Interviewer: The target is an addiction module antitoxin from Gammaproteobacteria.

Target sequence: MIVRYSDAFKRQLKRLSRRYRRIRSDVQPLLDQLCDGATPGDRIQVRGHVLYKVRVKNSDATRGKSGGYRIIYYLQTESERLLVAIYSKSDQGDIPHEILLEIIEQDD

Starting nanobody sequence: QVQLQESGGGLVQAGGSLRLSCVASGRTDGIYAMVWFRQAPGKERKFVAAILNGFTYYAESVKGRFTISRDNAKNTVHLQMNSLKPEDTAVYYCHSRDYYEKAEYWGKGTQVTVSS

A model of the two together, with the target as the first chain:
């Protein structure tokens, strides 16, 4: 199982990592699950594409108010998973579906 | 509740430039996304560009020609459109999303016409 990262995801992860030093270790269990072929999280259907939204613990949060990360991923093929986006629940609401589609369409 | 007002549309020759503005007023403290869409006659409304919590996104057709920016102090979003083409002709709509009310807001649109 191949896990790929969108340019959007990479930029978002880099910015979050400046504030949250343990973000990569927090995300690693999800990456392992995707590599094993699991599809955790809530299904989102956007114009014929199936995406998933997963809640991921933020171990750098001092209180529960942060609420953790949200990660959006896409089943690009039977053997490929694309990480589309990552954000902190406390910083914003859901990403508009049109933005998610553009990220998917622009990924190689 | 939020009101959005677009401005800066008009008629321009191919290769020219326009700068669109969208001013948000009302309870704007929950706005986390500002998005430009466009709709050509008889076509579906299409995504153009967005700024989401400080990150920018562009449709492939405008990448490198259009630049979105936000002035948080003025609650204004700009779309700088360079190297305009006839296929950029459309009504451009400003759209915002509010974190607290889970609400979507739309402007009334501004016409952009690019002549060859």
């Amino acid at each position: 199982m191949i896990v790929r990262y969108s340019d959007a995801f990479k930029r978002q992860l880099k910015r979050l990592s400046r504030r949250y030093r343990r973000i990569r270790s927090d995300v690693q269990p999800l990456l392992d699950q995707l590599c094993d072929g699991a599809t955790p999280g809530d299904r989102i259907q956007v114009r014929g594409h199936v995406l998933y939204k997963v809640r991921v613990k933020n171990s750098d949060a001092t209180r529960g108010k942060s609420g953790g990360y949200r990660i959006i991923y896409y089943l690009q093929t039977e053997s490929e998973r694309l990480l589309v986006a990552i954000y902190s629940k406390s910083d914003q609401g859901d990403i508009p579906h049109e933005i998610l589609l553009e990220i998917i369409e622009q990924d190689d | 509740q939020v009101q959005l007002q677009e401005s800066g549309g008009g008629l321009v020759q191919a290769g020219g430039s326009l700068r669109l503005s969208c001013v948000a007023s009302g309870r704007t403290d929950g706005i986390y996304a500002m998005v430009w869409f466009r709709q050509a006659p008889g076509k579906e409304r299409k995504f153009v560009a967005a700024i989401l919590n400080g990150f920018t996104y562009y449709a492939e057709s405008v990448k490198g020609r259009f630049t979105i920016s936000r002035d948080n102090a003025k609650n204004t979003v700009h779309l700088q459109m360079n190297s305009l083409k006839p296929e950029d002709t459309a009504v451009y709509y400003c759209h915002s999303r509010d974190y607290y009310e889970k609400a979507e807001y739309w402007g009334k649109g501004t016409q952009v016409t690019v002549s060859s």

Designer: The structures and binding effects, however plausible, are predictions rather than measurements.

Interviewer: Numbering straight along each chain, what happens with Leu52Phe and Asn53Asp in the binder's CDR2?

Designer: Computed binding goes down sharply. In the starting design, our reference, Leu52 rests against target Gln92, Ile95 and Ile99, while Asn53 hydrogen-bonds to Gln92 and has a backbone hydrogen bond with Arg15. The mutant has no reliable pose, so neither the added bulk nor the charge can be singled out.

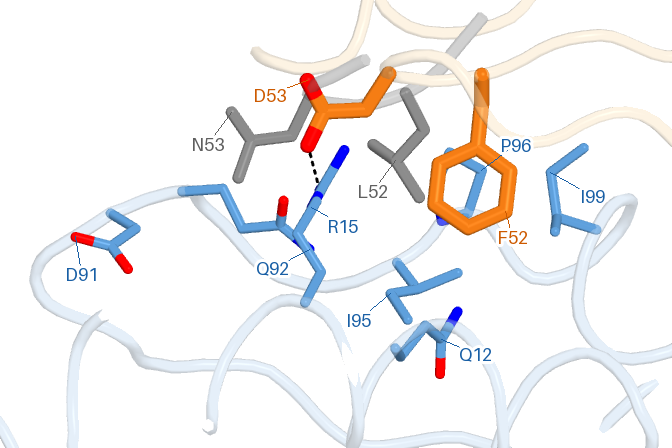
Leu52Phe and Asn53Asp, with old side chains gray, new ones orange, and target residues including Arg15, Gln92 and Ile99 blue. Throughout, dashed lines are the polar contacts of just the one model drawn; the text follows the consensus of the predictions, so the two can differ.

Interviewer: What about Tyr32Met in CDR1 with Phe55Tyr in CDR2?

Designer: Computed binding drops a long way, with no convincing placement. Tyr32 lies along the target loop from Gln92 to Asp94, hydrogen-bonding to the Asp94 backbone, and Phe55 covers Arg11, Gln12 and Arg15 on a target helix. Methionine lacks tyrosine's ring and hydroxyl, which may matter, but the extra hydroxyl at 55 could also contribute.

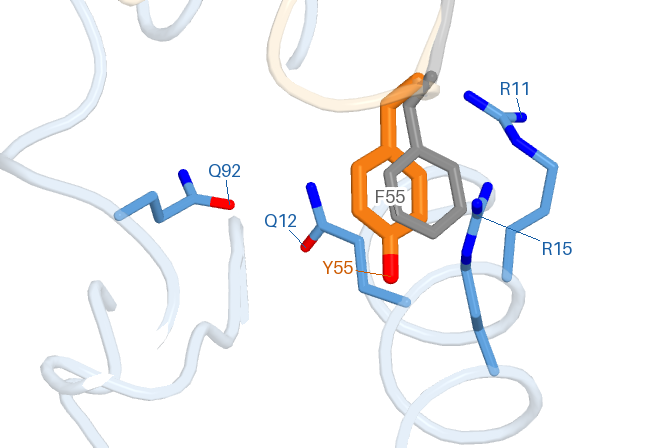
Phe55Tyr beside target Arg11, Gln12 and Arg15.

Interviewer: And Leu52Phe with Phe55Leu?

Designer: Computed binding goes up, and this mutant becomes the reference. Phe52 keeps target Ile95 and Ile99 and reaches Tyr87, Asp94 and Pro96, so the ring seems to fill this largely hydrophobic patch more fully. Leu55 covers the same helix residues as phenylalanine. Elsewhere, binder Thr56 gains a backbone hydrogen bond with target Arg11 and binder Arg97 a salt bridge with Glu98, while binder Tyr99 loses its bond to the Lys89 backbone. The credit belongs to the pair.

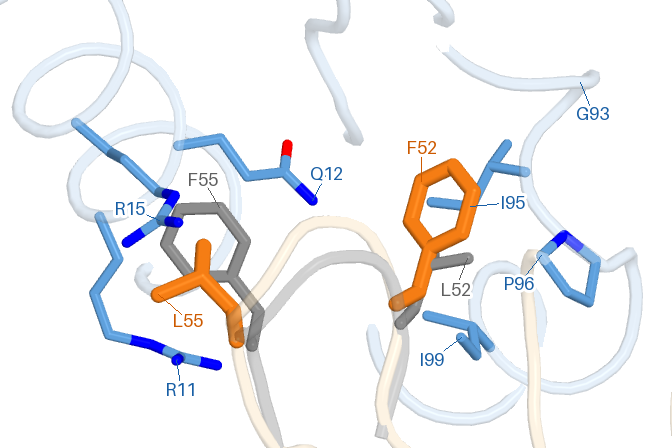
Leu52Phe and Phe55Leu with target Arg11, Arg15, Ile95, Pro96 and Ile99.

Interviewer: From there, what do Phe52Leu and the CDR3 replacement Tyr99Arg do?

Designer: They send computed binding far down, leaving the pose uncertain. In the reference, Phe52 spans the hydrophobic patch and Tyr99 leans on target Gln92 and Gly93. Giving up both rings plausibly removes support around that target loop.

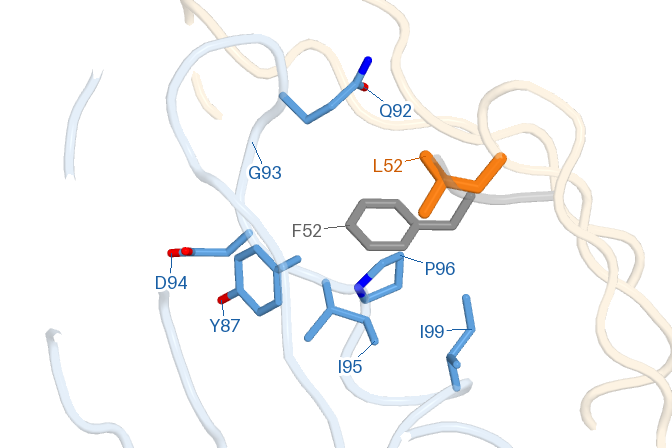
Phe52Leu overlaid on the reference pose, near target Tyr87, Ile95, Pro96 and Ile99.

Interviewer: How does Phe52Ile fare with Arg97Lys in CDR3?

Designer: Computed binding holds about level, so the reference stays. Of the ring's target partners, Ile52 keeps only Ile99, and Lys97 still touches Pro96 but loses the Glu98 salt bridge. Binder Tyr32 picks up target Asp94, and framework Phe47 picks up Ile99. That may compensate, though the contacts don't fully explain the tolerance.

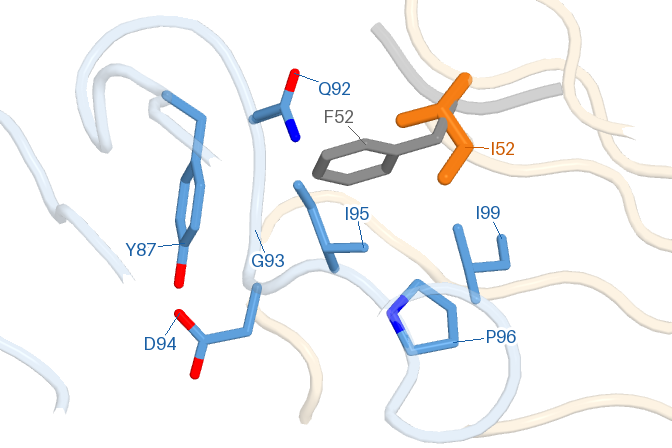
Phe52Ile among target Tyr87, Ile95, Pro96 and Ile99.

Interviewer: What comes of Asn53Asp with Leu55Arg?

Designer: A steep fall in computed binding, without a dependable pose. Asn53 contacts target Arg15 and Gln92, and Leu55 lies against Arg11, Gln12 and Arg15. Leucine can rest on the hydrocarbon stems of those arginines, whereas another arginine brings like charge. Repulsion is a reasonable guess, although that replacement isn't isolated.

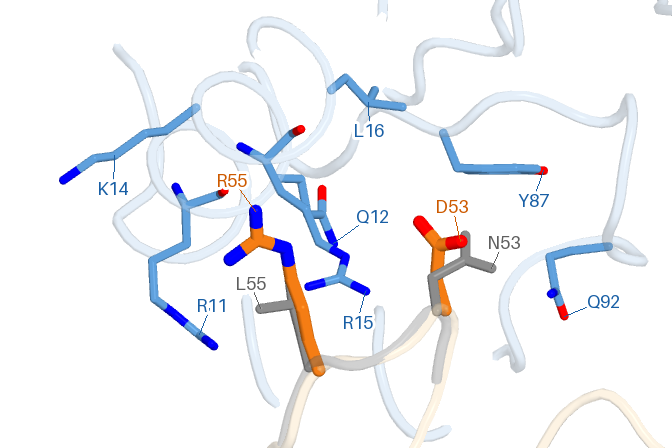
Asn53Asp and Leu55Arg overlaid on the reference pose, by target Arg11, Arg15 and Gln92.

Interviewer: Suppose the same positions take Asn53Gly and Leu55Ser.

Designer: Computed binding goes down. Gly53 preserves the backbone hydrogen bond with target Arg15 but has no side chain to lay against Gln92. Ser55 only grazes Gln12 and Arg15, where leucine covers both and Arg11. Binder Tyr57 gains contact with target Ile103, apparently too little to offset the lost packing.

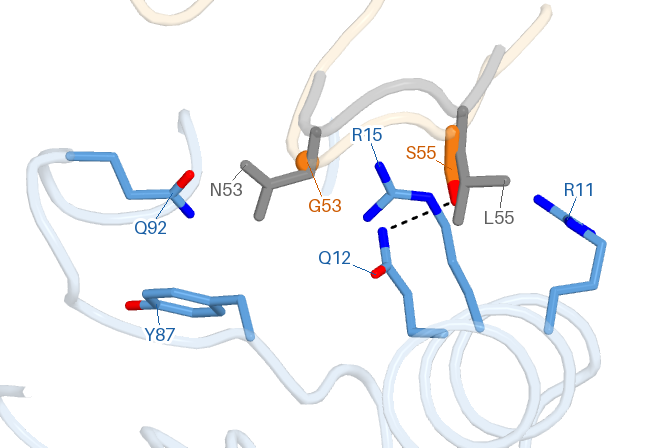
Asn53Gly and Leu55Ser facing target Gln12, Arg15 and Gln92.

Interviewer: What about Tyr57Ser in CDR2 together with Arg97Ser?

Designer: Computed binding goes down heavily, and the binder shifts. Tyr57 bridges two target helices, hydrogen-bonding to Gln12 and resting on Ile99. Ser57 loses Gln12, bonds to the Glu98 backbone and touches Ile99 and Glu102. Ser97 gives up target Pro96 and Glu98 and merely brushes Asp94. Despite some new contacts, binder Tyr32 loses its Asp94 bond and framework Phe37 leaves Glu98, so the disturbance spreads well beyond the replacements.

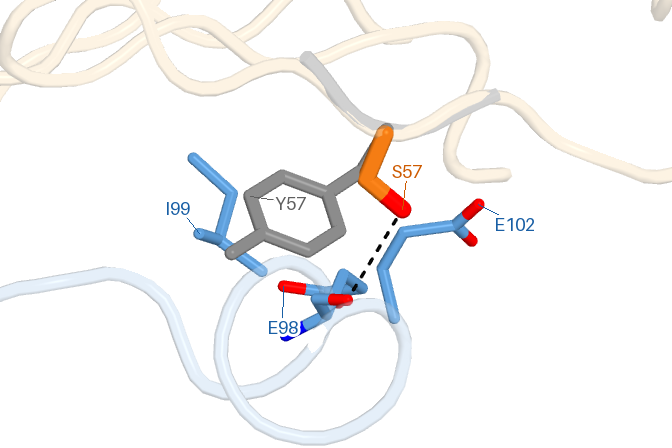
Tyr57Ser near target Glu98, Ile99 and Glu102, with the old binder overlaid on the new pose.

Interviewer: And if Arg97Ser comes with Asn53Asp?

Designer: Then computed binding goes up, and both join Phe52 and Leu55 in the reference. Asp53 retains asparagine's backbone bond with target Arg15 and its packing against Gln92, and adds a hydrogen bond to Gln92. Ser97 has no lasting target contact, so the Pro96 contact and Glu98 salt bridge appear dispensable here. An acid may suit the neighborhood of Arg15, but each replacement also occurs in mutants that fare badly, so the benefit seems to depend on context.

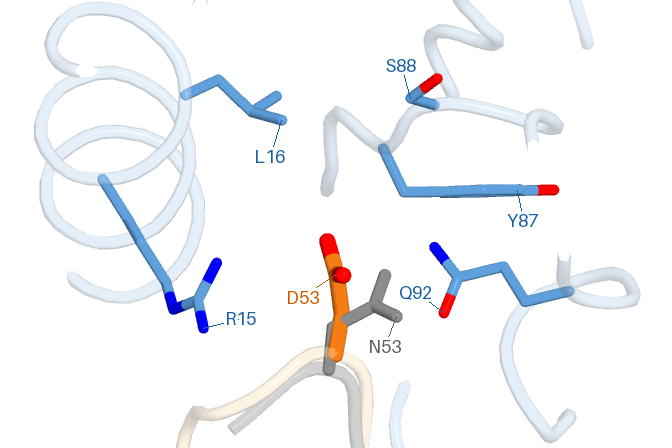
Asn53Asp with target Arg15, Tyr87 and Gln92.

Interviewer: On that background, what do Leu55Arg and Thr56Pro give?

Designer: Much lower computed binding, and no trustworthy pose. Arginine again puts positive charge where leucine meets target Arg11 and Arg15. Proline restricts the CDR2 backbone and removes its amide hydrogen, which could disrupt Thr56's backbone bond with Arg11. Either might be responsible.

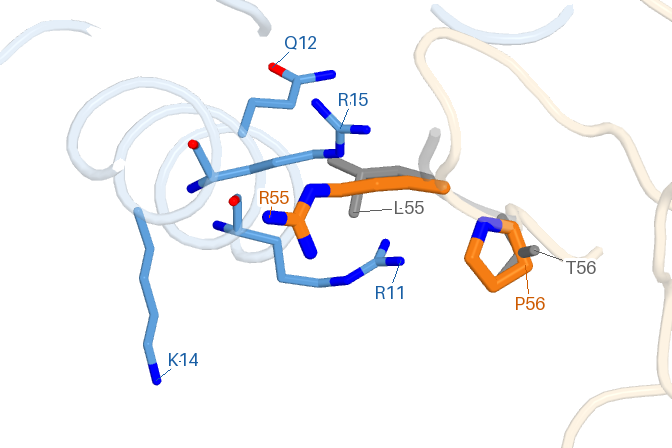
Leu55Arg and Thr56Pro overlaid on the reference pose, beside target Arg11, Gln12 and Arg15.

Interviewer: How about Ala33Val in CDR1 and Tyr58Ser in CDR2?

Designer: Computed binding falls far below the reference, and the placement is unresolved. Ala33 sits against target Pro96, where a branched valine may not fit. Tyr58 has a backbone hydrogen bond with target Gln106 that serine could in principle keep, so that contact offers no clear explanation.

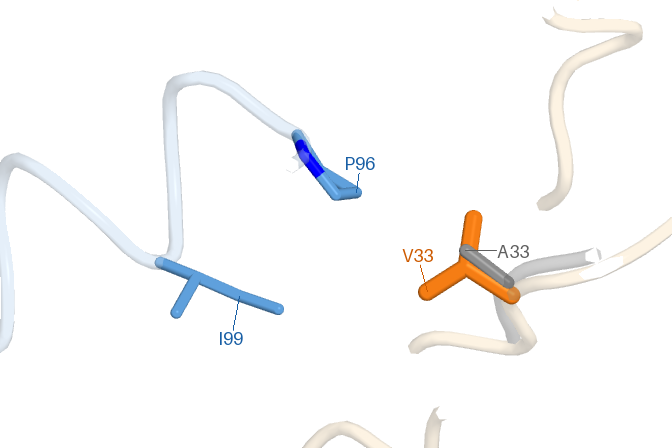
Ala33Val overlaid on the reference pose, next to target Pro96 and Ile99.

Interviewer: What is the effect of Thr56Glu and Ala59Lys, both in CDR2?

Designer: Computed binding is essentially unchanged, and neither is carried forward. Glu56 makes the same backbone bond with target Arg11 as threonine, and Lys59, like alanine, only skims Glu102 and Gln106. Both new charges have opposite charges nearby on the target, yet neither forms a salt bridge.

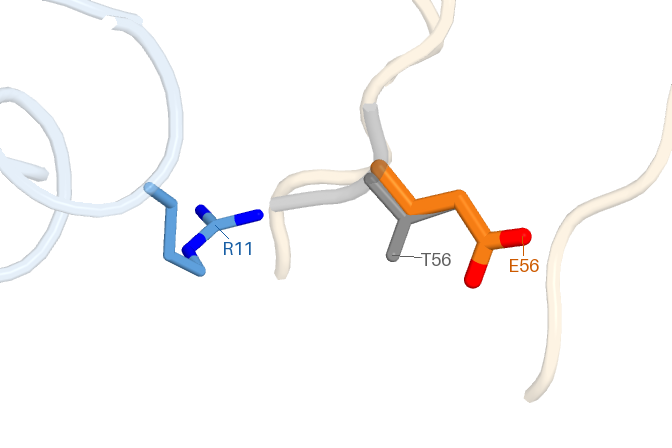
Thr56Glu beside target Arg11.

Interviewer: And Gly54Lys in CDR2 with Tyr99Arg?

Designer: That pair takes computed binding down sharply, with no credible pose. Gly54 lies just within reach of target Arg15, so lysine might crowd or repel it, or strain the binder's loop. Tyr99 loses the ring that meets target Gln92 and Gly93. Both mutants with Tyr99Arg fare poorly, but each has another replacement.

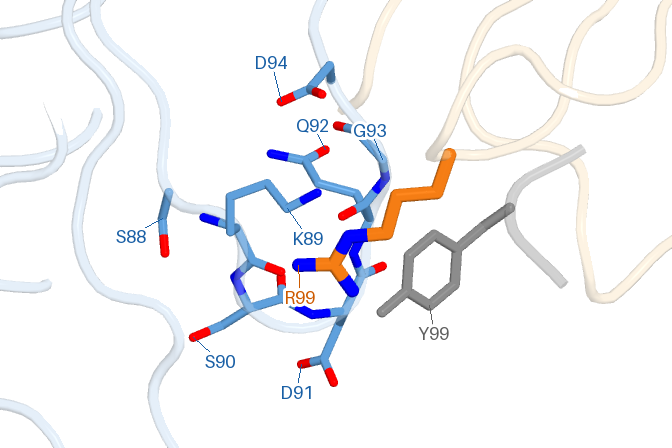
Tyr99Arg overlaid on the reference pose, along target Ser88 to Asp94.

Interviewer: What happens with Tyr57Arg and Tyr58Phe?

Designer: There is a large drop in computed binding, and the binder cannot be placed reliably. Phenylalanine should still allow position 58's backbone bond with target Gln106. I suspect Arg57 more, since a flexible cation is a poor stand-in for a ring that rests on target Ile99 while hydrogen-bonding to Gln12.

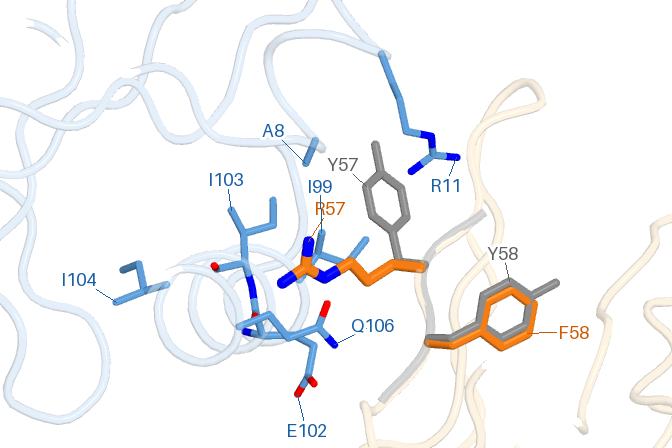
Tyr57Arg and Tyr58Phe overlaid on the reference pose, near target Arg11, Ile99 and Gln106.

Interviewer: Where do Gly54Arg and Leu55Phe lead?

Designer: Computed binding goes far down, without a settled pose. Phenylalanine at 55 covers target Arg11, Gln12 and Arg15 in the starting design, as leucine does now, so it can fit in some settings. Replacing glycine with a bulky cation beside Arg15 may be the greater problem.

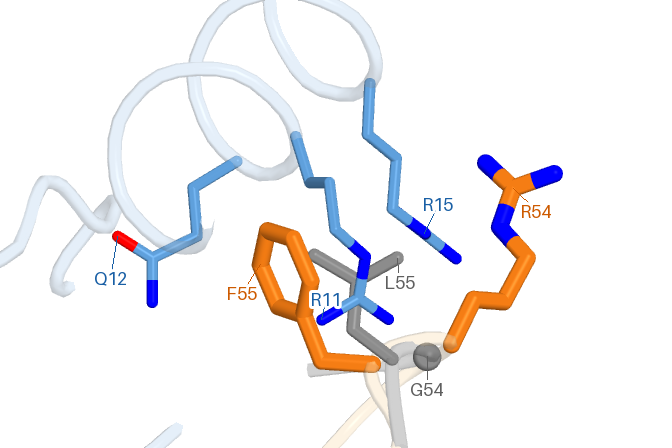
Gly54Arg and Leu55Phe overlaid on the reference pose, against target Arg11, Gln12 and Arg15.

Interviewer: What about Tyr57Asn with Tyr58His?

Designer: Computed binding again goes down a great deal, and no clear pose emerges. Asparagine can hydrogen-bond, but is probably too short to link target Gln12 and Ile99 as Tyr57 does. Histidine need not break the backbone bond with target Gln106, though its share of the loss is unknown.

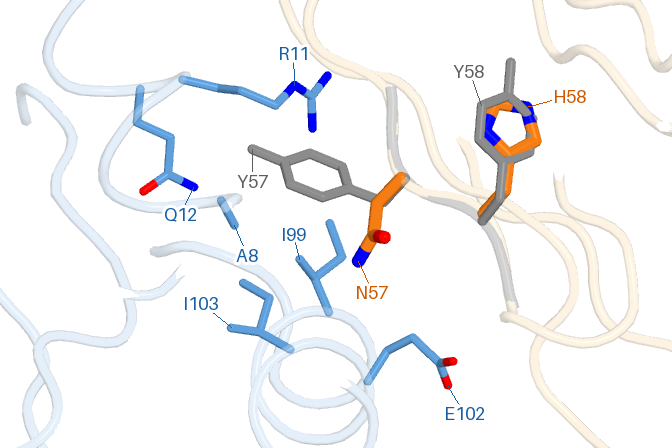
Tyr57Asn and Tyr58His overlaid on the reference pose, by target Gln12, Ile99 and Glu102.

Interviewer: And Phe52Tyr with Leu55Gln?

Designer: Computed binding declines steeply, and the pose moves. Tyr52 hydrogen-bonds to target Gln92 but loses phenylalanine's contacts with Tyr87, Asp94 and Pro96. Gln55 keeps only Arg11 of leucine's partners. Binder Asp53 gains a salt bridge with target Arg15, yet loses its backbone bond there and its hold on Gln92. Added polarity at two packing positions may pull CDR2 out of place.

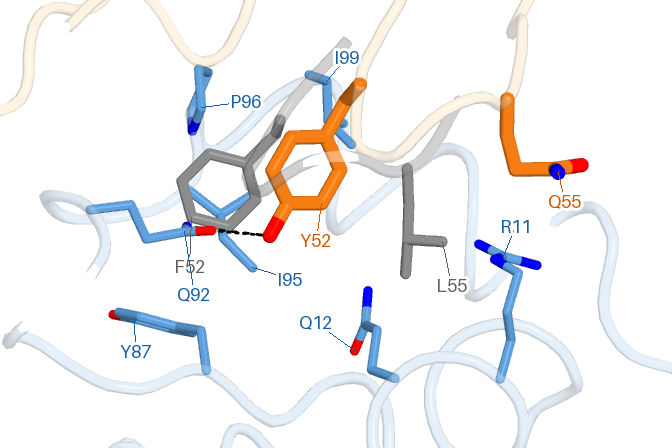
Phe52Tyr and Leu55Gln with target Arg11, Tyr87, Gln92 and Ile99.

Interviewer: Which design comes out best overall?

Designer: The one carrying Leu52Phe, Asn53Asp, Phe55Leu and Arg97Ser. Its computed binding is far above the start, and its interface is confidently predicted.

Its sequence: QVQLQESGGGLVQAGGSLRLSCVASGRTDGIYAMVWFRQAPGKERKFVAAIFDGLTYYAESVKGRFTISRDNAKNTVHLQMNSLKPEDTAVYYCHSSDYYEKAEYWGKGTQVTVSS

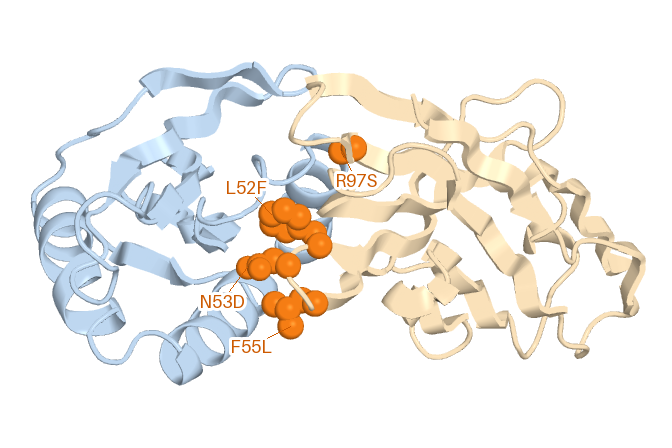
The final complex, with the target pale blue, the binder pale orange, and Leu52Phe, Asn53Asp, Phe55Leu and Arg97Ser as orange spheres.

Interviewer: So what does this target want from a binder?

Designer: The predictions favor an interface centered on CDR2. Position 52 suits a hydrophobic side chain facing target Ile95, Pro96 and Ile99, with phenylalanine reaching widely and isoleucine comparable alongside Lys97. Position 55 suits leucine against the target's Arg11 and Arg15, and 57 suits tyrosine bridging Gln12 and Ile99. Aspartate at 53, bonding to target Gln92, is favored in company with Leu55 and Ser97.

Around that core, they favor keeping binder Tyr32 and Tyr99 on the target loop, small residues at 33 and 54, and framework Phe37 and Phe47 against target Glu98. Binder positions 56 and 59 tolerate charge. The predictions discourage positive charge at 54, 55 or 99, polar side chains at 55, proline at 56 and loss of Tyr57, though each of these preferences is inferred from paired replacements.